The target is a DAGKc domain-containing protein.

Target sequence: MINNDVWFAVVNPQSANGCTRKRWPKFLQRLEQEGYTVDFAYTLGPGDATSITRRVLHEGYTRIISVGGDGTINEVVNGFFIDGCLINPDAELALFSHGTGGDFVRSLSISRGIEGFIEILKKGRKRTIDVGEVQFLDDHGQPRNRYFLNVADIGLGGETVNRVNRQSKLLGGKISFLIGTMVSIFRYRNKTMRCKIDDKYCIEGRLNSIMVANGRYIGGGMMIAPNAEIDDGLFDVISLGDFSAWMLLRNIPKIYKGEHLKIPGVSEQRGGSVSITTAEKALLDIDGEQPGQTPVKFTIHPKSLCIWDV

Starting minibinder sequence: MSEYKKIRKKYFKAVIEQDQDKAKDYLKELIRTSSKEELENLHDIMFIFLMNGLNFEVFKKLEEK

In silico complex, binder last:
Amino acid sequence: MINNDVWFAVVNPQSANGCTRKRWPKFLQRLEQEGYTVDFAYTLGPGDATSITRRVLHEGYTRIISVGGDGTINEVVNGFFIDGCLINPDAELALFSHGTGGDFVRSLSISRGIEGFIEILKKGRKRTIDVGEVQFLDDHGQPRNRYFLNVADIGLGGETVNRVNRQSKLLGGKISFLIGTMVSIFRYRNKTMRCKIDDKYCIEGRLNSIMVANGRYIGGGMMIAPNAEIDDGLFDVISLGDFSAWMLLRNIPKIYKGEHLKIPGVSEQRGGSVSITTAEKALLDIDGEQPGQTPVKFTIHPKSLCIWDV
Amino acid sequence: MSEYKKIRKKYFKAVIEQDQDKAKDYLKELIRTSSKEELENLHDIMFIFLMNGLNFEVFKKLEEK
């Protein structure tokens, strides 16, 4: 029987450009010095954080730590669910972020690093947040679903992340999201999209992108959804219209400042259910991963995940 | 002038002239041929240029770096 005071840490050793593998033993020692009992496992590759999380929740752990960036957080969150249901509705998640990455934690009031994480645990403050779910087709045409905490994108954003990942493999490193965005701006062709929100509203036409946001930030600090809240039971749906490359270039500064909602052709709508179809198949991006493509249907799950927060 | 700086100059000129095909091709060449440090430099210069509204005088100052 596992004690309710025991934490299980799901650790991505490749996070923070590989620094997590070297630093985790010292972080663990520091947590033990503070009186916490922490079991852990390293992830071995994509999807493994989900598998580990499901296993340990079935074993009776109720307190999970995600150690990594947005991708690790996403995989861990998916491990809380099986067949559309929480494995344990009493399970709790704490997020450890060290390094400069991670956009979801920017939507929370938590400090990065070991001392900030210890402060979260010592204060013991918990909140329930909304979790997004998306149904989509994978690369083989099979229906799949995924859960997400931050932002999903249909359009330019998905193309950008796909390009950054491919070019990073070829160059032995990562190019910046800004450089990848610039490449995508010069190559991307706007697509014909149709979007229904709560079955009551339809956005239809040639659009650059549609973003379905629970969190506020993408791309290492771009405030794409400045009005998004993680616990109001609603997505923010941001659409970028039929913009030319030059219109996009001139307005990048406004996106960093969260001032883009004033631009003609940019819309913000709110809802709990979002359906998107496209005339051309479009890649789905979820928290920086591309698990499939349109058509997609998003559903918000209000206040369905307990997290530790300051 | 280094090869990186030569291609970079051509890229920003293409952006200022709104020549999308040249801008695309030069940016692709920069990504393919530049070191990590050079791509970090490109990011910084591009960020400054964009934040100043694609101003030609800002570009001239950026060429000095």

All structures and outcomes described here come from computation rather than measurement.

Step 1 is F47I. Carrying this mutation, the binder is predicted to interact with the target more weakly than the starting design, which remains the running best. F47, in the binder's third helix, rests against target L178 and Y256. With isoleucine there, the binder cannot be placed reliably, so its new contacts are unknown. A shorter, β-branched side chain may be unable to reach across the surface that the phenyl ring covers.

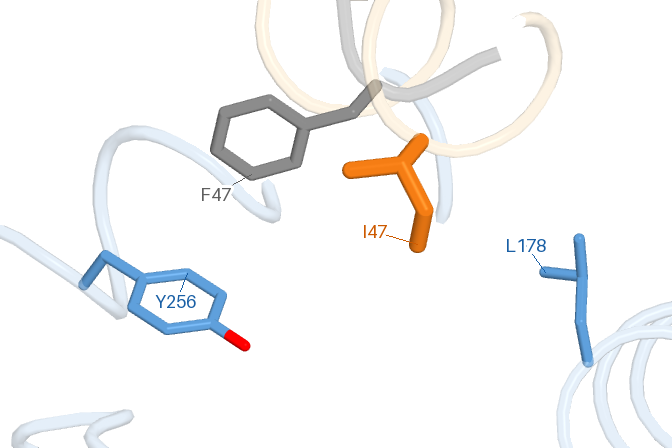
Close-up of binder mutation F47I, with the old side chain in gray, the new one in orange, and target L178 and Y256 in blue. Only one of the repeated predictions is pictured each time, with dashes for its possible hydrogen bonds; the text counts only contacts that most of the models share.

Step 2 is Q20F. Should it be adopted, the target is expected to be held more tightly. Q20, in the binder's second helix, lies against target F186 and hydrogen-bonds to its backbone. Phenylalanine gives up that bond but keeps the F186 contact and also reaches target A245, W246 and L249. Elsewhere, binder M46 meets target L178 and binder L54 meets target W246 and R250, while binder H43 loses touch with target I179. Filling a broad hydrophobic patch appears to be worth more than the hydrogen bond. Q20F is carried forward.

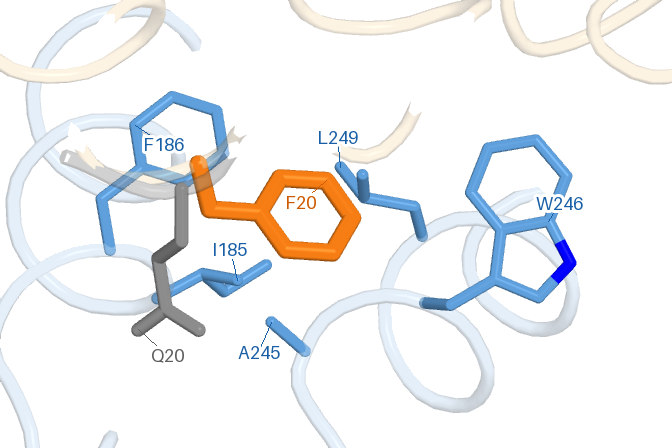
Binder mutation Q20F among target I185, F186, A245, W246 and L249.

Step 3 is L27H, and the predicted change in binding is a large decrease. L27, in the binder's second helix, sits against target M182, V183 and F186, all nonpolar. The histidine variant yields no dependable model of the complex. A likely reason is the cost of burying a polar imidazole ring among side chains that cannot satisfy its nitrogens. Leucine stays.

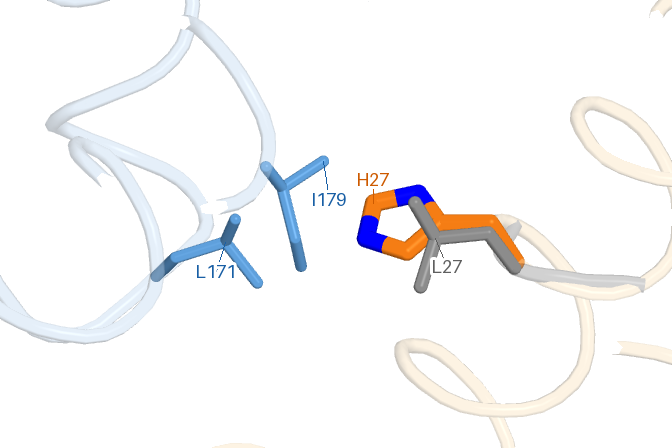
Binder mutation L27H with target L171 and I179, the old binder superimposed on the new pose.

Step 4 is K24A. The thing to know about this mutation is that it greatly weakens the modelled interaction. K24, in the binder's second helix, lies along target F186 and R187, presumably using the hydrocarbon part of its side chain. With alanine, the binder's position becomes uncertain. Lost packing may matter in this particular sequence, but the contacts do not explain so large a fall. The mutation is set aside.

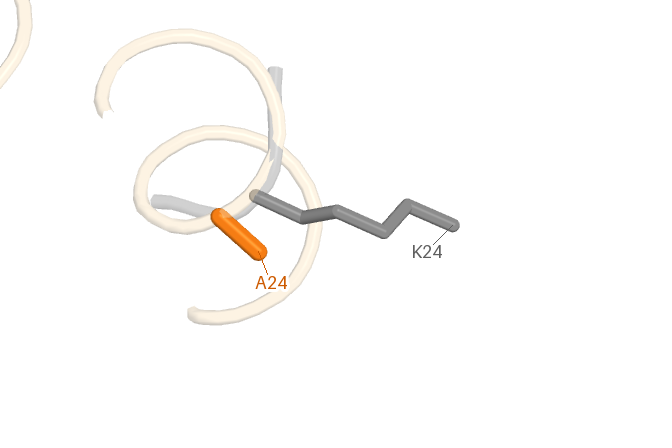
Binder mutation K24A, with the old binder superimposed on the new pose.

Step 5 is K24M. Assuming the binder acquires it, the complex is predicted to be about as stable as before. Methionine keeps lysine's contacts with target F186 and R187 and adds V183. Neither the extra nonpolar contact nor the removal of a positive charge brings a clear benefit, so the running best still carries Q20F alone.

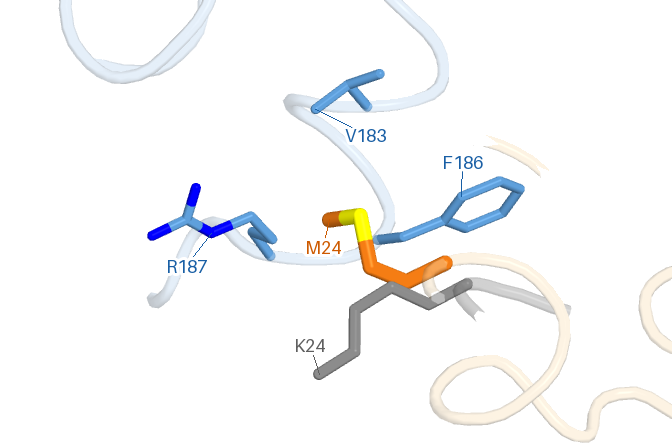
Binder mutation K24M beside target V183, F186 and R187.

Step 6 is L54P. Introducing it into the binder sharply lowers the computed affinity. L54 lies in the loop after the binder's third helix and touches target W246 and R250. No trustworthy arrangement emerges for the proline variant. Proline has less reach than leucine, restricts the backbone and lacks an amide hydrogen, so it may both remove packing and distort the loop. It is not kept.

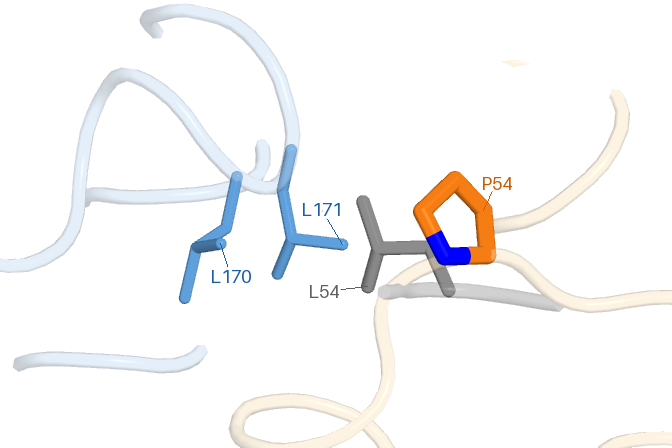
Binder mutation L54P with target L170 and L171, the old binder overlaid on the new pose.

Step 7 is S34T. With this mutation, the binder forms a predicted interaction far weaker than that of the running best. S34, in the loop between the binder's second and third helices, makes a backbone hydrogen bond to target K174. Threonine could in principle make the same bond, yet the variant has no well-defined placement on the target. Its extra methyl group may disfavor the shape of the loop, although the contacts do not establish a cause. Serine is retained.

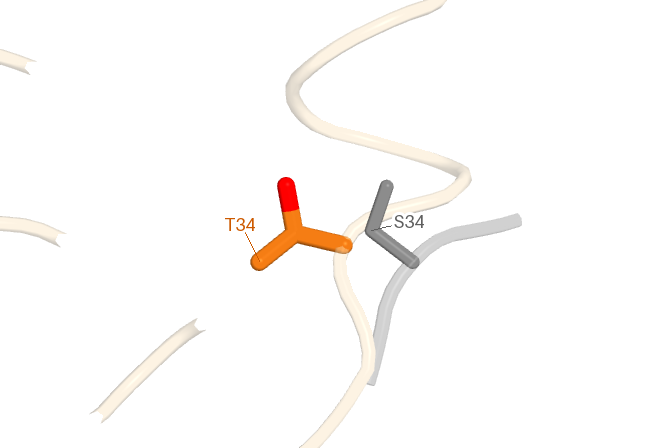
Binder mutation S34T, with the old binder overlaid on the new pose.

Step 8 is K28E. Should the binder take it on, a tighter hold on the target is predicted. K28, in the binder's second helix, makes no consistent target contact in the running best, and in the starting design it lies near the similarly charged target R187. Glutamate forms a salt bridge with target R163, and binder L50 gains a contact with target I252. The charge reversal probably helps because it presents a carboxylate to a surface bearing arginines. The running best becomes Q20F/K28E.

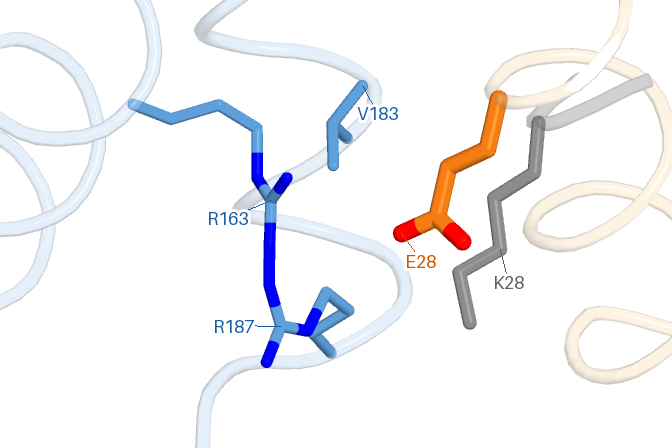
Binder mutation K28E with target R163, V183 and R187.

Step 9 is L54G, for which the computed effect on binding is a decrease. In the running best, this binder loop leucine leans on target W246, L249 and R250. Glycine maintains no contact with the target, and binder L50 also parts from target L178. Flexible glycine and rigid proline both fare worse than leucine, which suggests that the side chain's packing matters in addition to any effect on the backbone. L54 remains.

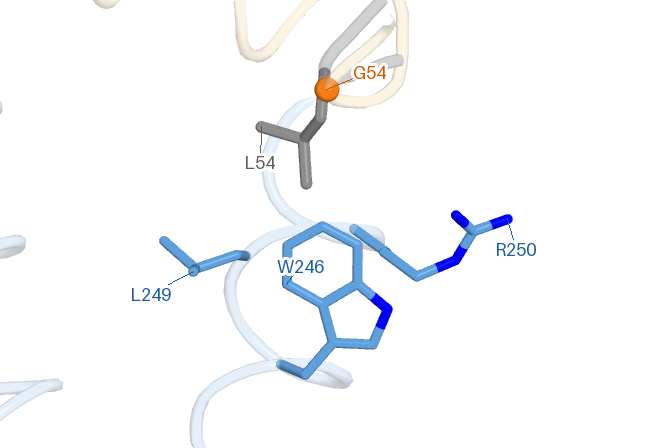
Binder mutation L54G beside target W246, L249 and R250.

Step 10 is L50W. The main point about this mutation is that it is predicted to weaken the interaction severely. L50, in the binder's third helix, fits against target L178, M182 and I252. Tryptophan keeps these partners, adds target L249 and P253, and hydrogen-bonds to the backbone of L249. Meanwhile binder M46 loses target L178, and binder K24 comes close to the positive charge of target R187. The bulky indole may force its neighbors into a poorer fit, so a longer list of contacts need not mean a better interface. The running best is unchanged.

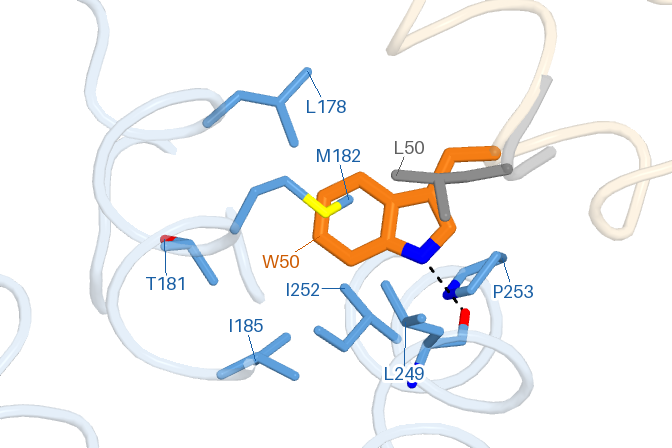
Binder mutation L50W among target L178, M182, L249, I252 and P253.

Step 11 is K24Q. If the binder acquires it, the modelled complex is about as stable as before. Glutamine preserves the contacts with target F186 and R187, and it both touches target V183 and hydrogen-bonds to its backbone. Binder D21 and D25 form salt bridges with target R187. Binder V15 gains contact with target F186 as binder L27 loses it, and binder L39 leaves target I179. These gains and losses may offset one another, and the mutation is not carried forward.

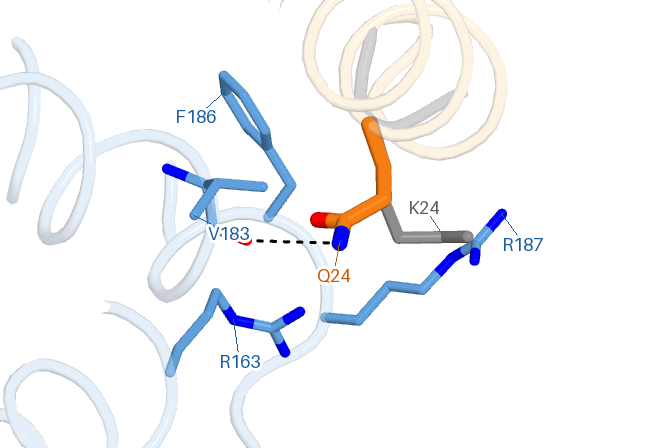
Binder mutation K24Q with target R163, V183, F186 and R187.

Step 12 returns to K24A, now on Q20F/K28E. Introducing it raises the predicted affinity. Alanine still touches target F186 and R187, while binder D25 forms a salt bridge with R187. Binder E28 settles against target V183 and binder L42 against target I179. In exchange, binder L39 loses target I179, and binder M46 and L50 lose target L178.

The same mutation does badly in step 4, and the two backgrounds differ only by K28E, so its effect depends on binder position 28. One reading is that once E28 anchors the helix, a small neutral residue lets it sit closer and leaves target R187 free to pair with the binder's acidic side chains. Removing the charge seems insufficient by itself, since glutamine gives no clear gain on this background. The running best becomes Q20F/K24A/K28E.

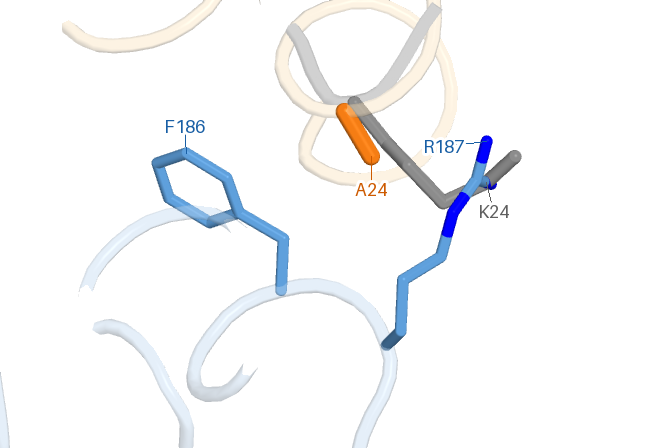
Binder mutation K24A beside target F186 and R187.

Step 13 repeats L27H on this new background. Carrying it, the binder is expected to interact far more weakly than the running best. Binder L27 now contacts target I179, M182, V183 and F186. Histidine keeps all but F186 and hydrogen-bonds to the backbone of I179. Binder V15 picks up target F186, and binder I31 and R32 make backbone hydrogen bonds to target K169. However, I31 leaves target Q167 and I175, and binder H43 loses its hydrogen bond to target S176. Together with step 3, this suggests that a polar ring suits this hydrophobic site poorly, even when it finds a bonding partner. Leucine is kept.

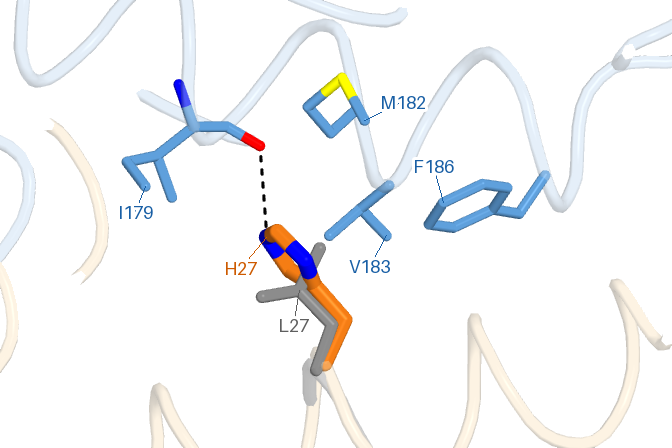
Binder mutation L27H among target I179, M182, V183 and F186.

Step 14 is E28R. Should it be adopted, the target is predicted to be held much more weakly. In the running best, binder E28 forms salt bridges with both R163 and R187 of the target and touches its V183. The arginine variant cannot be positioned with any certainty. It probably turns attraction into repulsion, in keeping with the advantage of glutamate over lysine in step 8. E28 stays.

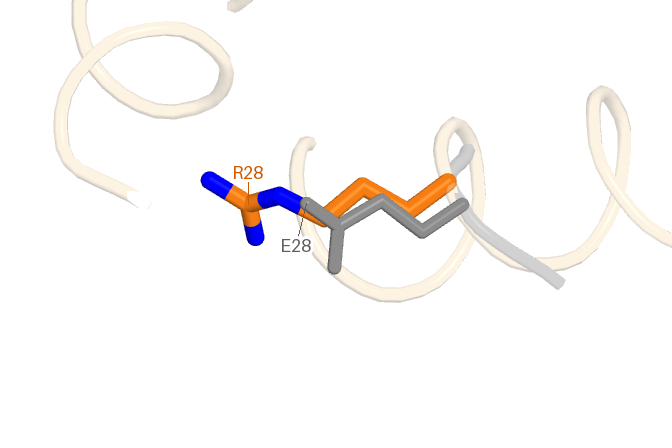
Binder mutation E28R, with the old binder superimposed on the new pose.

Step 15 is F47M, and predicted binding shows essentially no change. Methionine contacts target L178 and Y256, as phenylalanine does. An aromatic ring therefore seems dispensable at binder position 47. A long, flexible side chain may reach where isoleucine cannot, although isoleucine is tested only on the starting design. The running best keeps F47.

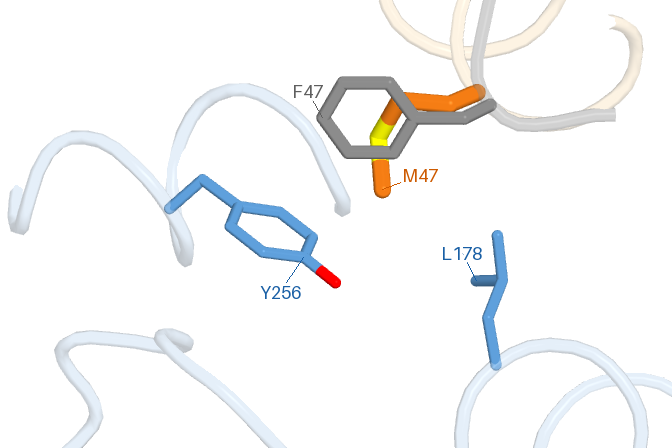
Binder mutation F47M beside target L178 and Y256.

The best design overall is Q20F/K24A/K28E, which ranks far above the start in predicted binding and has a confidently modelled interface.

Final sequence: MSEYKKIRKKYFKAVIEQDFDKAADYLEELIRTSSKEELENLHDIMFIFLMNGLNFEVFKKLEEK

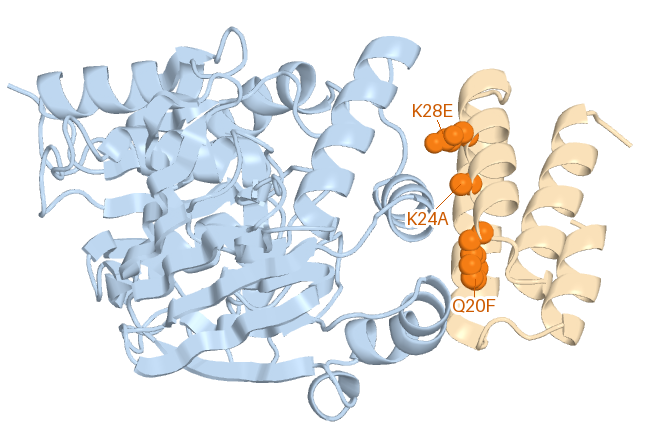
The whole final complex, with the target in pale blue, the binder in pale orange, and the side chains that differ from the start as orange spheres.

Against this target, the predictions favor a binder that covers a hydrophobic surface and offers negative charge to the arginines beside it. On the binder's second helix, they favor phenylalanine at position 20 to span target F186, A245, W246 and L249, and leucine at 27 against target I179, M182, V183 and F186. Glutamate at binder position 28 pairs with target R163 and R187. With that glutamate present, alanine is preferred at 24, and binder D25 joins in the pairing with target R187.

Further along the binder, the predictions favor phenylalanine or methionine at 47 against target L178 and Y256, a leucine-sized residue at 50 against target M182 and I252, and a loop leucine at 54 against target W246 and L249. They disfavor histidine at binder position 27, positive charge at 28, alanine at 24 while 28 is still lysine, isoleucine at 47 and the bulk of tryptophan at 50. In the binder's loops, they argue against threonine at 34 and against glycine or proline at 54.